Mutations in an antibody Fv designed against an SCP2 domain-containing protein from Mailhella

Target, the Mailhella SCP2 domain-containing protein (possibly one domain of it): MMGFFDNLLKSPGKALARAFLNSEKAMTLANARLSDFLHINSIVCREDLSLMVNFSIHGMQQDITINISDYSIAEDGSWICIGKACCSVAGIDNALAAFVQGKRLPIPEKHASTLVKVKKFLL

Starting Fv, with heavy (HC) and light (LC) chains each numbered sequentially: VH: EVQLVQSGAEVKKPGASVKVSCKASGYTFTKDDMHWVRQAPGQGLEWIGGIDPEDGKTYYRRKFQGRVTMTADTSTSTVYMELSSLRSEDTAVYYCARMLLPNEYTLPKIDYWGQGTLVTVSS VL: DVQVTQSPSSLSASVGDRVTITCRSSQSLEIPFGFNLLSWYLHKPGKAPQLLIYDASTRASGVPDRFSGSGSGTDFTLTISSLQPEDFATYYCLQLFSDPLTFGQGTKVEIK

Structure prediction before any mutation:
């Protein structure tokens, strides 16, 4: 096992990008985009780069967990596109397929450079 | 629950050595580093160094280089810090503390501390 | 070496007061993705230090909401929004950006 100085100072790439996606910073970015109708409670970026996202919809008591297995980011960071997402609840799974998959979600310009870095190191 | 339990207080004469132990429990001992910090009376916290228990690699603050030796015994989950050629200014409370190493889920932090060991150096 | 300097060295406050403590680093503590390798600790005599904040602004598990951290690069602030009796202690910042690790000089928060 390498010491933390060797790990942090020499390799900001894939591991640090995953740490960002697993951090409160990523949740803050996502919630800034989506706060009018849902709240992201957690994001987990797995080793295969899939994202497990837990969120609450305003007005609903139950939170929902989805798995995003394919996604892309614009070269300039101006949008994110979810290619494939699923949920164990069949009605929500069908809604993801119909209304979310393949759609470009605009990203505020203040966050674009961060998403360019995520694209650069992970995708 | 993570616990770090240190050996008891020591009284030493100038020129002697002291060896303080720190027994870890509640986590995988070799997964994270162990660091040592001291506080002399009326002074702030001072980092001494650290050790990676997996391979025994050590990091010492330059002012202690040549006087400090840190070792780890994985069979007992115990780290030792030995300070030699003691002087009166080495009188301090010595703490061991776990350094959680960075990974895809977290950044480095010192999160758990031992109870402290008072080392008194007097003629 | 990276040096971190706290201000003030001490302060007197009453229960319920808002308290701010600053930590200034001799060089930037920022790494990619906007992470800042700075932590805040609470330390009482006879007790082990307690982690309050890491990554400049992230509260450690079990730390009350009244503690918040802010700042980036070289300038960082710990804020206690409403001081409680158990908060009278000495506070330290710690940089984890480079070897050697260095603490600030400490800020003693005393009862007025």
């Amino acid at each position: 096992m390498m010491g933390f100085f060797d790990n942090l100072l020499k390799s900001p790439g894939k591991a640090l990008a995953r740490a960002f996606l697993n951090s409160e910073k990523a949740m803050t970015l996502a919630n800034a985009r989506l706060s009018d109708f849902l709240h992201i409670n957690s994001i987990v970026c797995r080793e295969d780069l899939s994202l497990m996202v837990n969120f609450s919809i305003h007005g609903m008591q139950q939170d929902i967990t989805i798995n995003i297995s394919d996604y892309s980011i614009a070269e300039d960071g101006s949008w994110i596109c979810i290619g494939k997402a699923c949920c164990s609840v069949a009605g929500i799974d069908n809604a993801l397929a119909a209304f979310v998959q393949g759609k470009r979600l605009p990203i505020p310009e203040k966050h674009a450079s961060t998403l360019v870095k995520v694209k650069k190191f992970l995708l | 629950e993570v616990q770090l339990v240190q050996s008891g207080a020591e009284v030493k004469k100038p020129g002697a050595s002291v060896k303080v132990s720190c027994k870890a429990s509640g986590y995988t001992f070799t997964k994270d580093d162990m660091h040592w910090v001291r506080q002399a009376p009326g002074q702030g916290l001072e980092w001494i160094g650290g050790i990676d228990p997996e391979d025994g690699k050590t990091y010492y603050r330059r002012k202690f280089q040549g006087r400090v030796t840190m070792t780890a015994d994985t069979s007992t989950s115990t780290v030792y810090m030995e300070l030699s050629s003691l002087r009166s200014e080495d009188t301090a409370v010595y703490y061991c503390a776990r350094m959680l190493l960075p990974n895809e889920y977290t950044l480095p932090k010192i999160d758990y501390w031992g109870q402290g060991t008072l080392v008194t150096v007097s003629s | 070496d990276v040096q971190v300097t706290q201000s003030p060295s001490s302060l007197s406050a009453s229960v319920g007061d808002r308290v701010t403590i600053t930590c200034r680093s001799s060089q930037s503590l920022e790494i990619p993705f906007g992470f800042n390798l700075l932590s805040w600790y609470l330390h009482k005599p006879g007790k082990a230090p307690q982690l309050l904040i890491y990554d400049a602004s992230t509260r450690a598990s079990g730390v009350p909401d009244r503690f918040s951290g802010s700042g980036s690069g070289t300038d960082f602030t710990l804020t206690i929004s409403s001081l409680q009796p158990e908060d009278f202690a000495t506070y330290y910042c710690l940089q984890l950006f480079s070897d050697p690790l260095t603490f600030g000089q400490g800020t003693k928060v005393e009862i007025k």

All structures and outcomes described here are computed predictions, and no binding was measured.

Trial 1. HC Asp52→Tyr/HC Met99→Trp replaces a CDR-H2 residue that grazes target Met1 and a CDR-H3 residue that rests against target Phe4. The predictions suggest that the pair has little effect on recognition, and the starting design remains the incumbent, the best so far. HC Trp99 still meets target Phe4, while HC Tyr52 only brushes target Gly3. HC Tyr59 gains packing on that glycine, but HC Glu104 loses its backbone hydrogen bond to target Ala19, so the changes may offset each other.

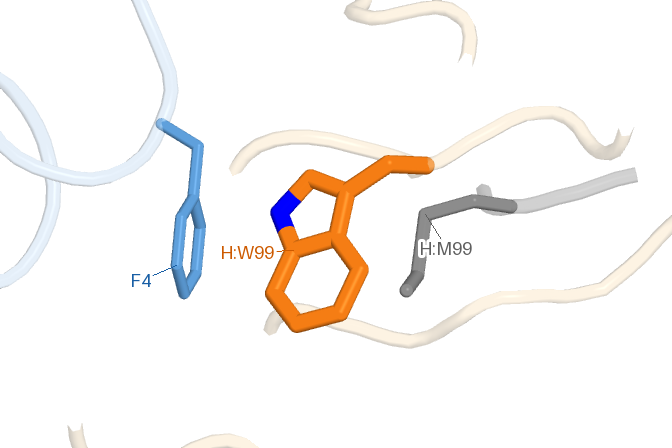
HC Met99→Trp beside target Phe4, with the old side chain in gray, the new one in orange and the target residue in blue. Throughout, dashed lines are the polar contacts of just the one model drawn; the text goes by what most predictions agree on, which may be fewer bonds.

Trial 2. HC Glu104→Phe/LC Ser98→Thr removes a CDR-H3 glutamate that lies against target Arg18 and forms backbone hydrogen bonds with target Ala19 and Asn22. The CDR-L3 serine lightly touches target Phe5. This variant is predicted to underperform the incumbent and is discarded. It cannot be placed reliably on the target, so contacts offer no explanation.

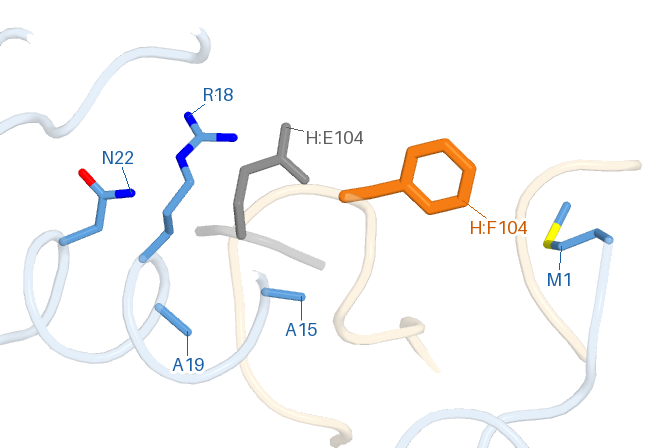
HC Glu104→Phe, superimposed on the earlier design's pose, with target Met1, Ala15, Arg18, Ala19 and Asn22.

Trial 3. HC Pro108→Leu/LC Gly34→Gln changes a CDR-H3 proline packed against target Leu8 and a CDR-L1 glycine whose backbone hydrogen-bonds to target Lys25. The variant is expected to bind worse and is not kept. Its pose is uncertain. Proline and glycine both influence backbone shape, so either loop may be disturbed.

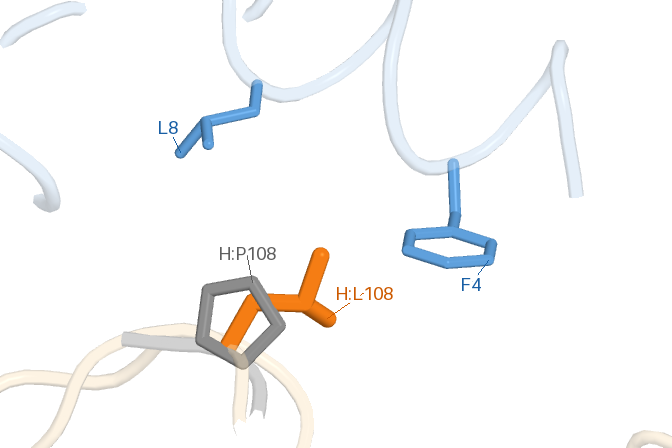
HC Pro108→Leu with target Phe4 and Leu8.

Trial 4. LC Leu37→Arg/LC Ser98→Pro alters CDR-L1 and CDR-L3 residues in marginal contact with target Leu8 and Phe5, respectively. With both in place, modelled engagement is worse, and the incumbent stands. No dependable pose emerges. A charge near hydrophobic target residues and a proline-constrained loop are both possible liabilities.

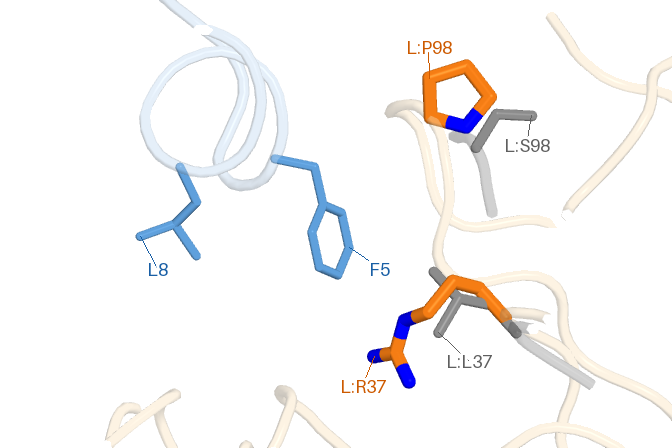
LC Leu37→Arg/LC Ser98→Pro with target Phe5 and Leu8.

Trial 5. LC Pro32→Phe/LC Asp99→Phe puts aromatic rings where a CDR-L1 proline contacts target Pro12 and Leu16 and a CDR-L3 aspartate contacts target Phe5. The calculations suggest that this greatly hinders recognition, and the pair is dropped. The binding geometry is unresolved, leaving open whether added bulk, lost charge or altered loop shape is responsible.

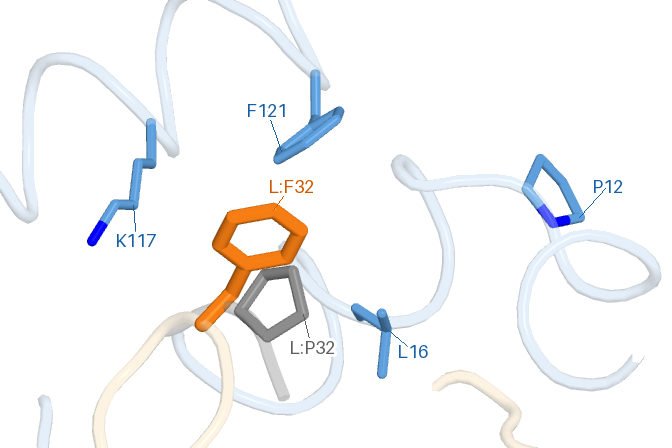
LC Pro32→Phe with target Pro12, Leu16, Lys117 and Phe121.

Trial 6. HC Asp33→Phe/HC Asp52→Phe replaces two aspartates, in CDR-H1 and CDR-H2, that just reach target Phe4 and Met1, respectively. This design is predicted to outperform the incumbent and takes its place. In a shifted pose, HC Phe33 packs against target Leu8, whereas HC Phe52 has no consistent partner. HC Leu101 and HC Pro102 leave target Phe4 and Leu8, and HC Glu104 loses its backbone bond to target Ala19. Exchanging carboxylates for nonpolar rings plausibly suits this hydrophobic stretch, although the two contributions cannot be separated.

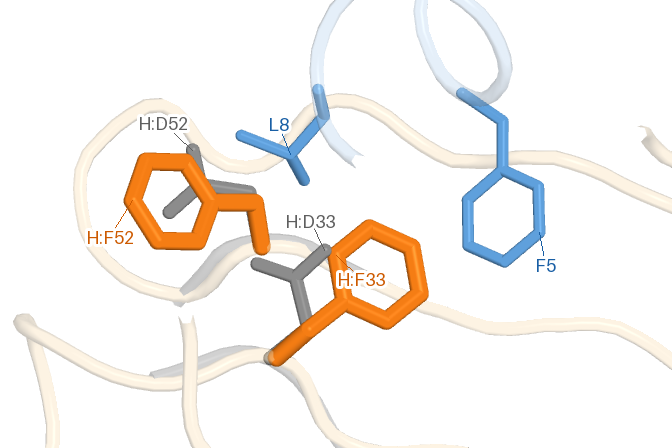
HC Asp33→Phe/HC Asp52→Phe with target Phe5 and Leu8, the previous binder superimposed on the new pose.

Trial 7. HC Tyr59→Thr/LC Asp99→Asn shortens a CDR-H2 residue with no persistent target contact and neutralizes an aspartate that now skims target Gly3. The variant is computed to bind far worse and is set aside. It has no reliable pose, and the sparse prior contacts do not explain so large an effect. Both replacements of LC Asp99 so far accompany large losses, hinting that its carboxylate matters, though neither is tested alone.

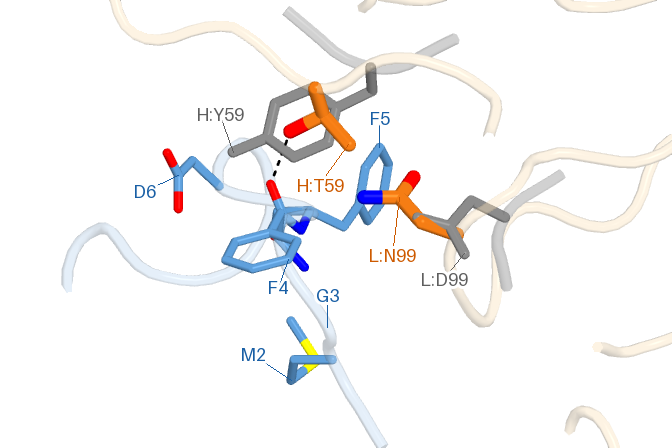
HC Tyr59→Thr/LC Asp99→Asn with target Met2, Gly3, Phe4, Phe5 and Asp6.

Trial 8. LC Gly34→Asn/LC Leu37→Tyr changes two CDR-L1 residues, the first now only grazing target Lys25 and the second lacking a stable contact. With these mutations, the target is predicted to be better engaged, and both are carried forward. LC Asn34 makes a backbone hydrogen bond to target Lys25, LC Tyr37 lies against target Leu9, and HC Glu104 regains its backbone bond to target Ala19. The longer tyrosine may span a gap, while asparagine may favor a backbone shape that presents the loop to the lysine.

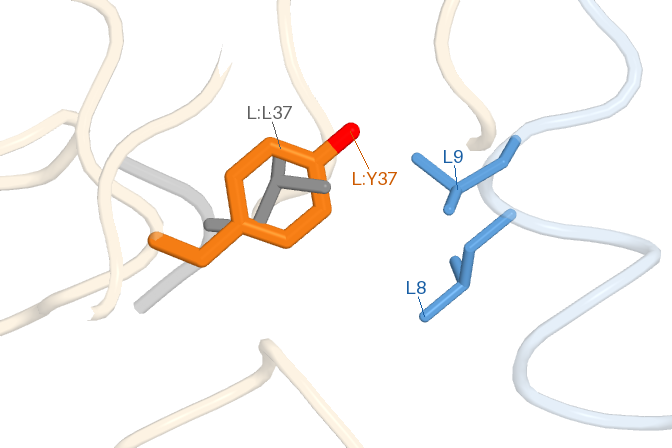
LC Leu37→Tyr with target Leu8 and Leu9.

Trial 9. HC Phe33→Asn/LC Phe97→Arg substitutes polar side chains for a ring now resting on target Phe4 and a CDR-L3 ring that brushes target Met1. The modelling suggests that this hinders recognition, so the incumbent is retained. HC Asn33 scarcely reaches target Phe5, LC Arg97 only skims target Asp6 and Leu9, and HC Glu104 loses its backbone bond to target Ala19. The likely cost is nonpolar packing given up without a firm polar interaction in return.

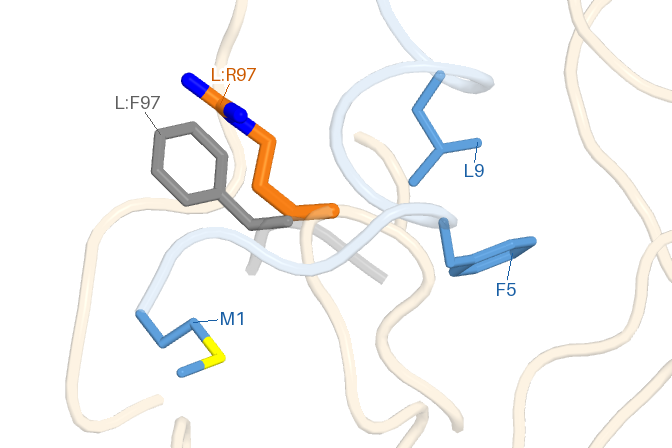
LC Phe97→Arg with target Met1, Phe5 and Leu9.

Trial 10. HC Tyr59→Thr/HC Tyr105→Gln removes a CDR-H2 tyrosine now packed against target Phe4 and a CDR-H3 tyrosine packed against target Asn22. The variant trails the incumbent in predicted binding and is not adopted. HC Thr59 contacts target Phe5, while HC Gln105 hardly reaches target Asn22. HC Phe52 and HC Lys57 pick up target Phe4, and LC Asp99 gains a backbone hydrogen bond to target Asp6. However, HC Glu104 loses its salt bridge to target Arg18 and its bond to target Ala19, and LC Asn34 its bond to target Lys25. Gains near the target's N terminus apparently fail to cover these losses.

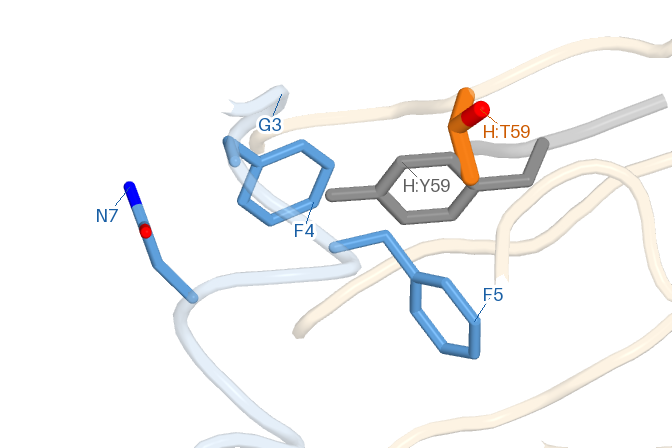
HC Tyr59→Thr with target Gly3, Phe4, Phe5 and Asn7.

Trial 11. HC Phe33→Met/LC Asp55→Tyr changes a ring in contact with target Phe4 and a CDR-L2 aspartate salt-bridged to target Lys25. The variant is expected to bind worse, and the incumbent stays. HC Met33 preserves the packing, but LC Tyr55 finds no lasting contact. HC Glu104 moves from target Arg18 and Ala19 to target Lys14 and Ala15. Since tyrosine cannot supply a negative charge to target Lys25, that lost pairing is a plausible cause, although the methionine may contribute.

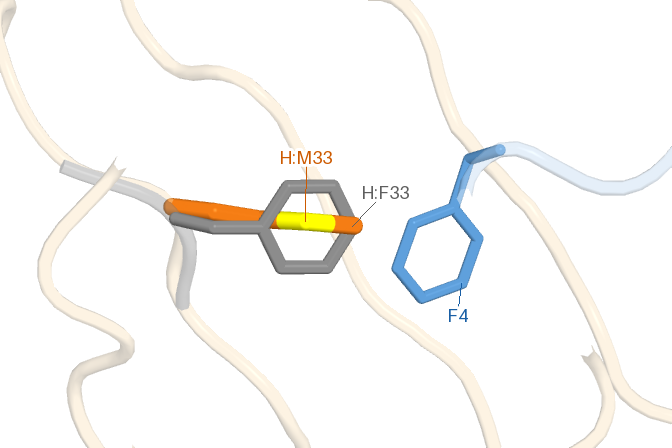
HC Phe33→Met with target Phe4, the previous binder superimposed on the new pose.

Trial 12. HC Asn103→Thr/HC Ile110→Arg alters two CDR-H3 residues, one in glancing contact with target Ser11, Ala15 and Ala19 and the other without a regular target partner. With this pair in place, predicted engagement is far better, and the variant becomes the incumbent. HC Thr103 and HC Tyr105 both pack against target Ala19, and LC Phe97 against target Met2. HC Glu104 gives up its interactions with target Arg18 and Ala19, which therefore appear dispensable. Threonine's methyl group may suit the small nonpolar alanine. HC Arg110 makes no stable target contact but could act indirectly, so neither mutation can take sole credit.

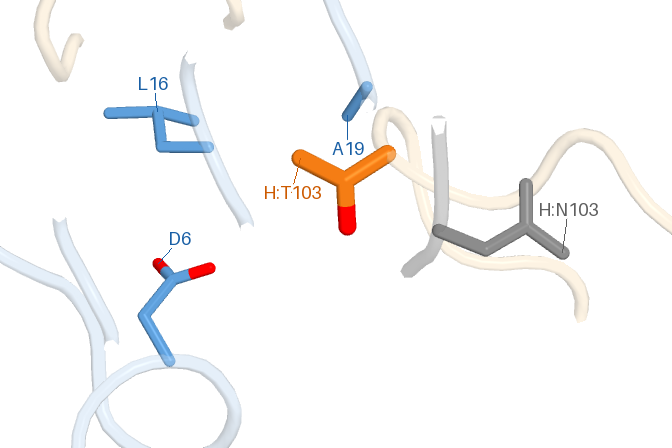
HC Asn103→Thr with target Asp6, Leu16 and Ala19, the previous binder superimposed on the new pose.

Trial 13. LC Ile31→Arg/LC Leu101→Phe replaces a CDR-L1 isoleucine lying against target Met2 and Leu16 and a CDR-L3 leucine against target Phe5. The predictions indicate poorer recognition, and neither mutation is kept. The pose shifts, with LC Phe101 touching target Phe4 and Phe5, LC Arg31 holding no steady contact, and LC Phe97 parting from target Met2. A charged side chain probably fits poorly beside methionine and leucine, though the larger ring could also displace the binder.

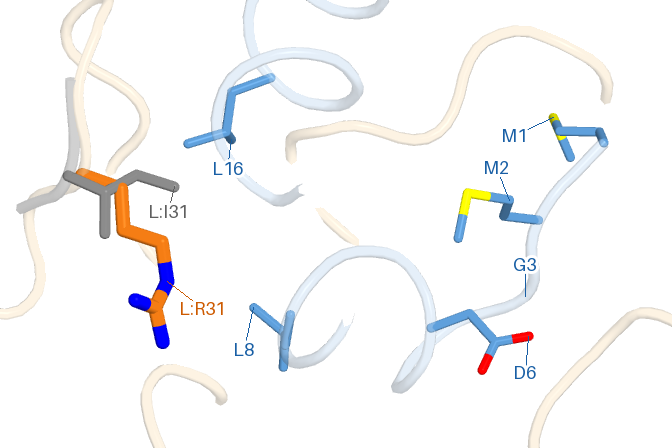
LC Ile31→Arg with target Met1, Met2, Gly3, Asp6, Leu8 and Leu16.

Trial 14. LC Asn34→Glu/LC Asp55→Tyr changes two partners of target Lys25, which provide a backbone hydrogen bond and a salt bridge, respectively. The variant is modelled as binding far worse and is rejected. LC Glu34 keeps the backbone bond, but LC Tyr55 merely brushes target Leu16 and Ala19. HC Thr103 gains target Ala15 and LC Phe35 gains target Ser23, while HC Tyr105 loses target Ala19 and Asn22 and LC Phe97 loses target Met2. As in trial 11, the missing salt bridge is a likely factor, and the new glutamate does not appear to replace it.

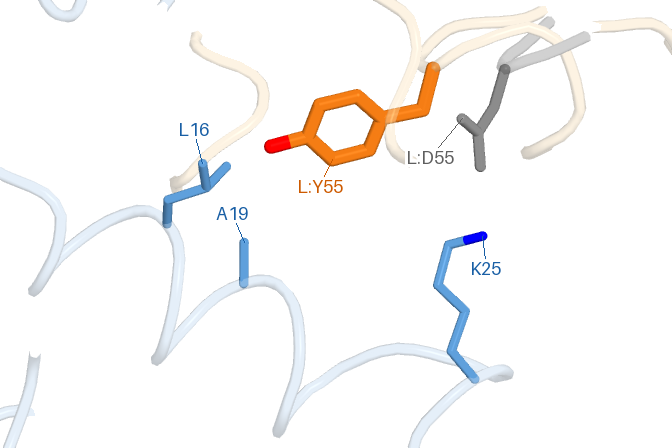
LC Asp55→Tyr with target Leu16, Ala19 and Lys25.

Trial 15. HC Thr103→Asn/LC Tyr37→Leu restores two starting residues, where threonine contacts target Ala19 and tyrosine now hydrogen-bonds to target Asp6. This design falls far below the incumbent in predicted binding and is discarded. In a changed pose, HC Asn103 packs against target Leu9 and bonds to its backbone, and LC Leu37 meets target Phe5. HC Phe33 trades target Phe5 for Leu8, which HC Leu101 also contacts, and LC Leu101 gains target Phe4. LC Phe33 loses target Thr114, and LC Asn34 its bond to target Lys25. The threonine, the tyrosine or both seem to hold the incumbent's orientation, which HC Arg110 does not preserve without them.

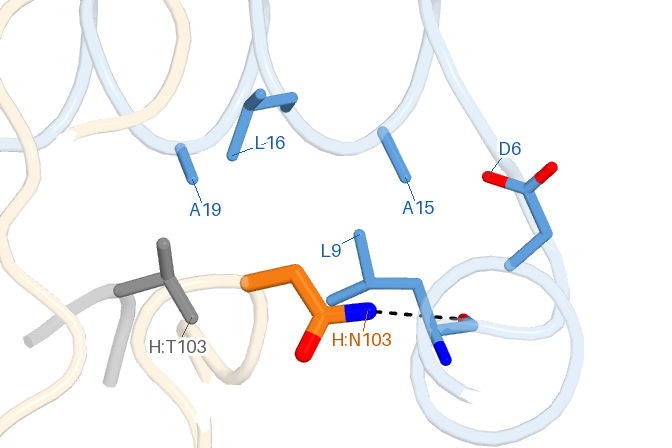
HC Thr103→Asn with target Asp6, Leu9, Ala15, Leu16 and Ala19.

Trial 16. LC Tyr37→Ile/LC Phe97→Leu makes two aromatic residues aliphatic. The tyrosine bonds to target Asp6, while the phenylalanine covers target Met2 and Gly3 and shares a backbone hydrogen bond with target Phe4. With both substituted, computed engagement is far worse, and the incumbent is unchanged. The binder moves, leaving LC Ile37 without a consistent contact and LC Leu97 only grazing target Phe5 and Leu8. Isoleucine lacks a hydroxyl and leucine offers less surface, so both may loosen the hold on the target's N terminus.

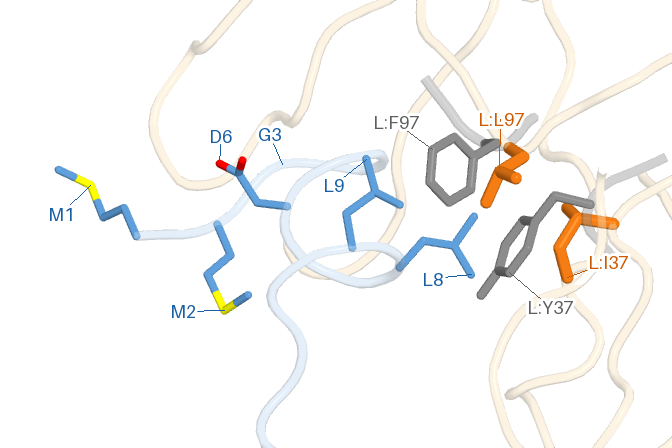
LC Tyr37→Ile/LC Phe97→Leu with target Met1, Met2, Gly3, Asp6, Leu8 and Leu9.

The best design overall is that of trial 12, which has a confidently modelled interface and is predicted to bind far better than the start. It carries HC Asp33→Phe/HC Asp52→Phe/HC Asn103→Thr/HC Ile110→Arg/LC Gly34→Asn/LC Leu37→Tyr.

Final sequence: VH: EVQLVQSGAEVKKPGASVKVSCKASGYTFTKDFMHWVRQAPGQGLEWIGGIFPEDGKTYYRRKFQGRVTMTADTSTSTVYMELSSLRSEDTAVYYCARMLLPTEYTLPKRDYWGQGTLVTVSS VL: DVQVTQSPSSLSASVGDRVTITCRSSQSLEIPFNFNYLSWYLHKPGKAPQLLIYDASTRASGVPDRFSGSGSGTDFTLTISSLQPEDFATYYCLQLFSDPLTFGQGTKVEIK

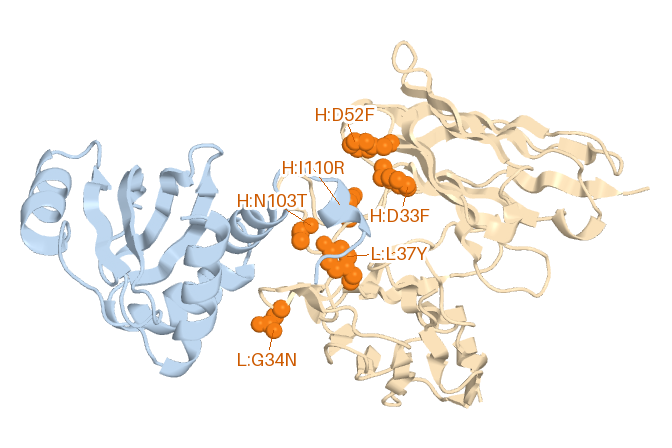
The final complex, with the target in pale blue, the binder in pale orange and side chains that differ from the start as orange spheres.

The predictions favor a binder that covers two largely nonpolar regions with aromatic and aliphatic side chains. At the target's N terminus, HC Phe33, HC His35, HC Leu101 and LC Leu101 surround target Phe5. HC Tyr59 and LC Asp99 meet target Phe4, and LC Phe97 covers target Met2 and Gly3. On the helical surface, LC Phe33 reaches target Leu16, Ala17, Phe20, Thr114, Lys117, Val118 and Phe121, flanked by LC Pro32 and LC Phe35. The compact HC Thr103 and aromatic HC Tyr105 cover target Ala19, and the hydrophobic LC Ile31 links the two regions.

The favored polar partners are an acid at LC position 55 and the backbone of LC Asn34 for target Lys25, a tyrosine at LC position 37 for target Asp6, and the basic HC Lys109 for target Glu24.

Because all mutations come in pairs, advice on single positions is inferred. The predictions argue against removing the charge of LC Asp55 or LC Asp99, placing arginine at LC positions 31, 37 or 97, and replacing LC Pro32 or HC Pro108. They also disfavor giving up the aromatic rings at HC positions 33, 59 and 105 or LC positions 37 and 97.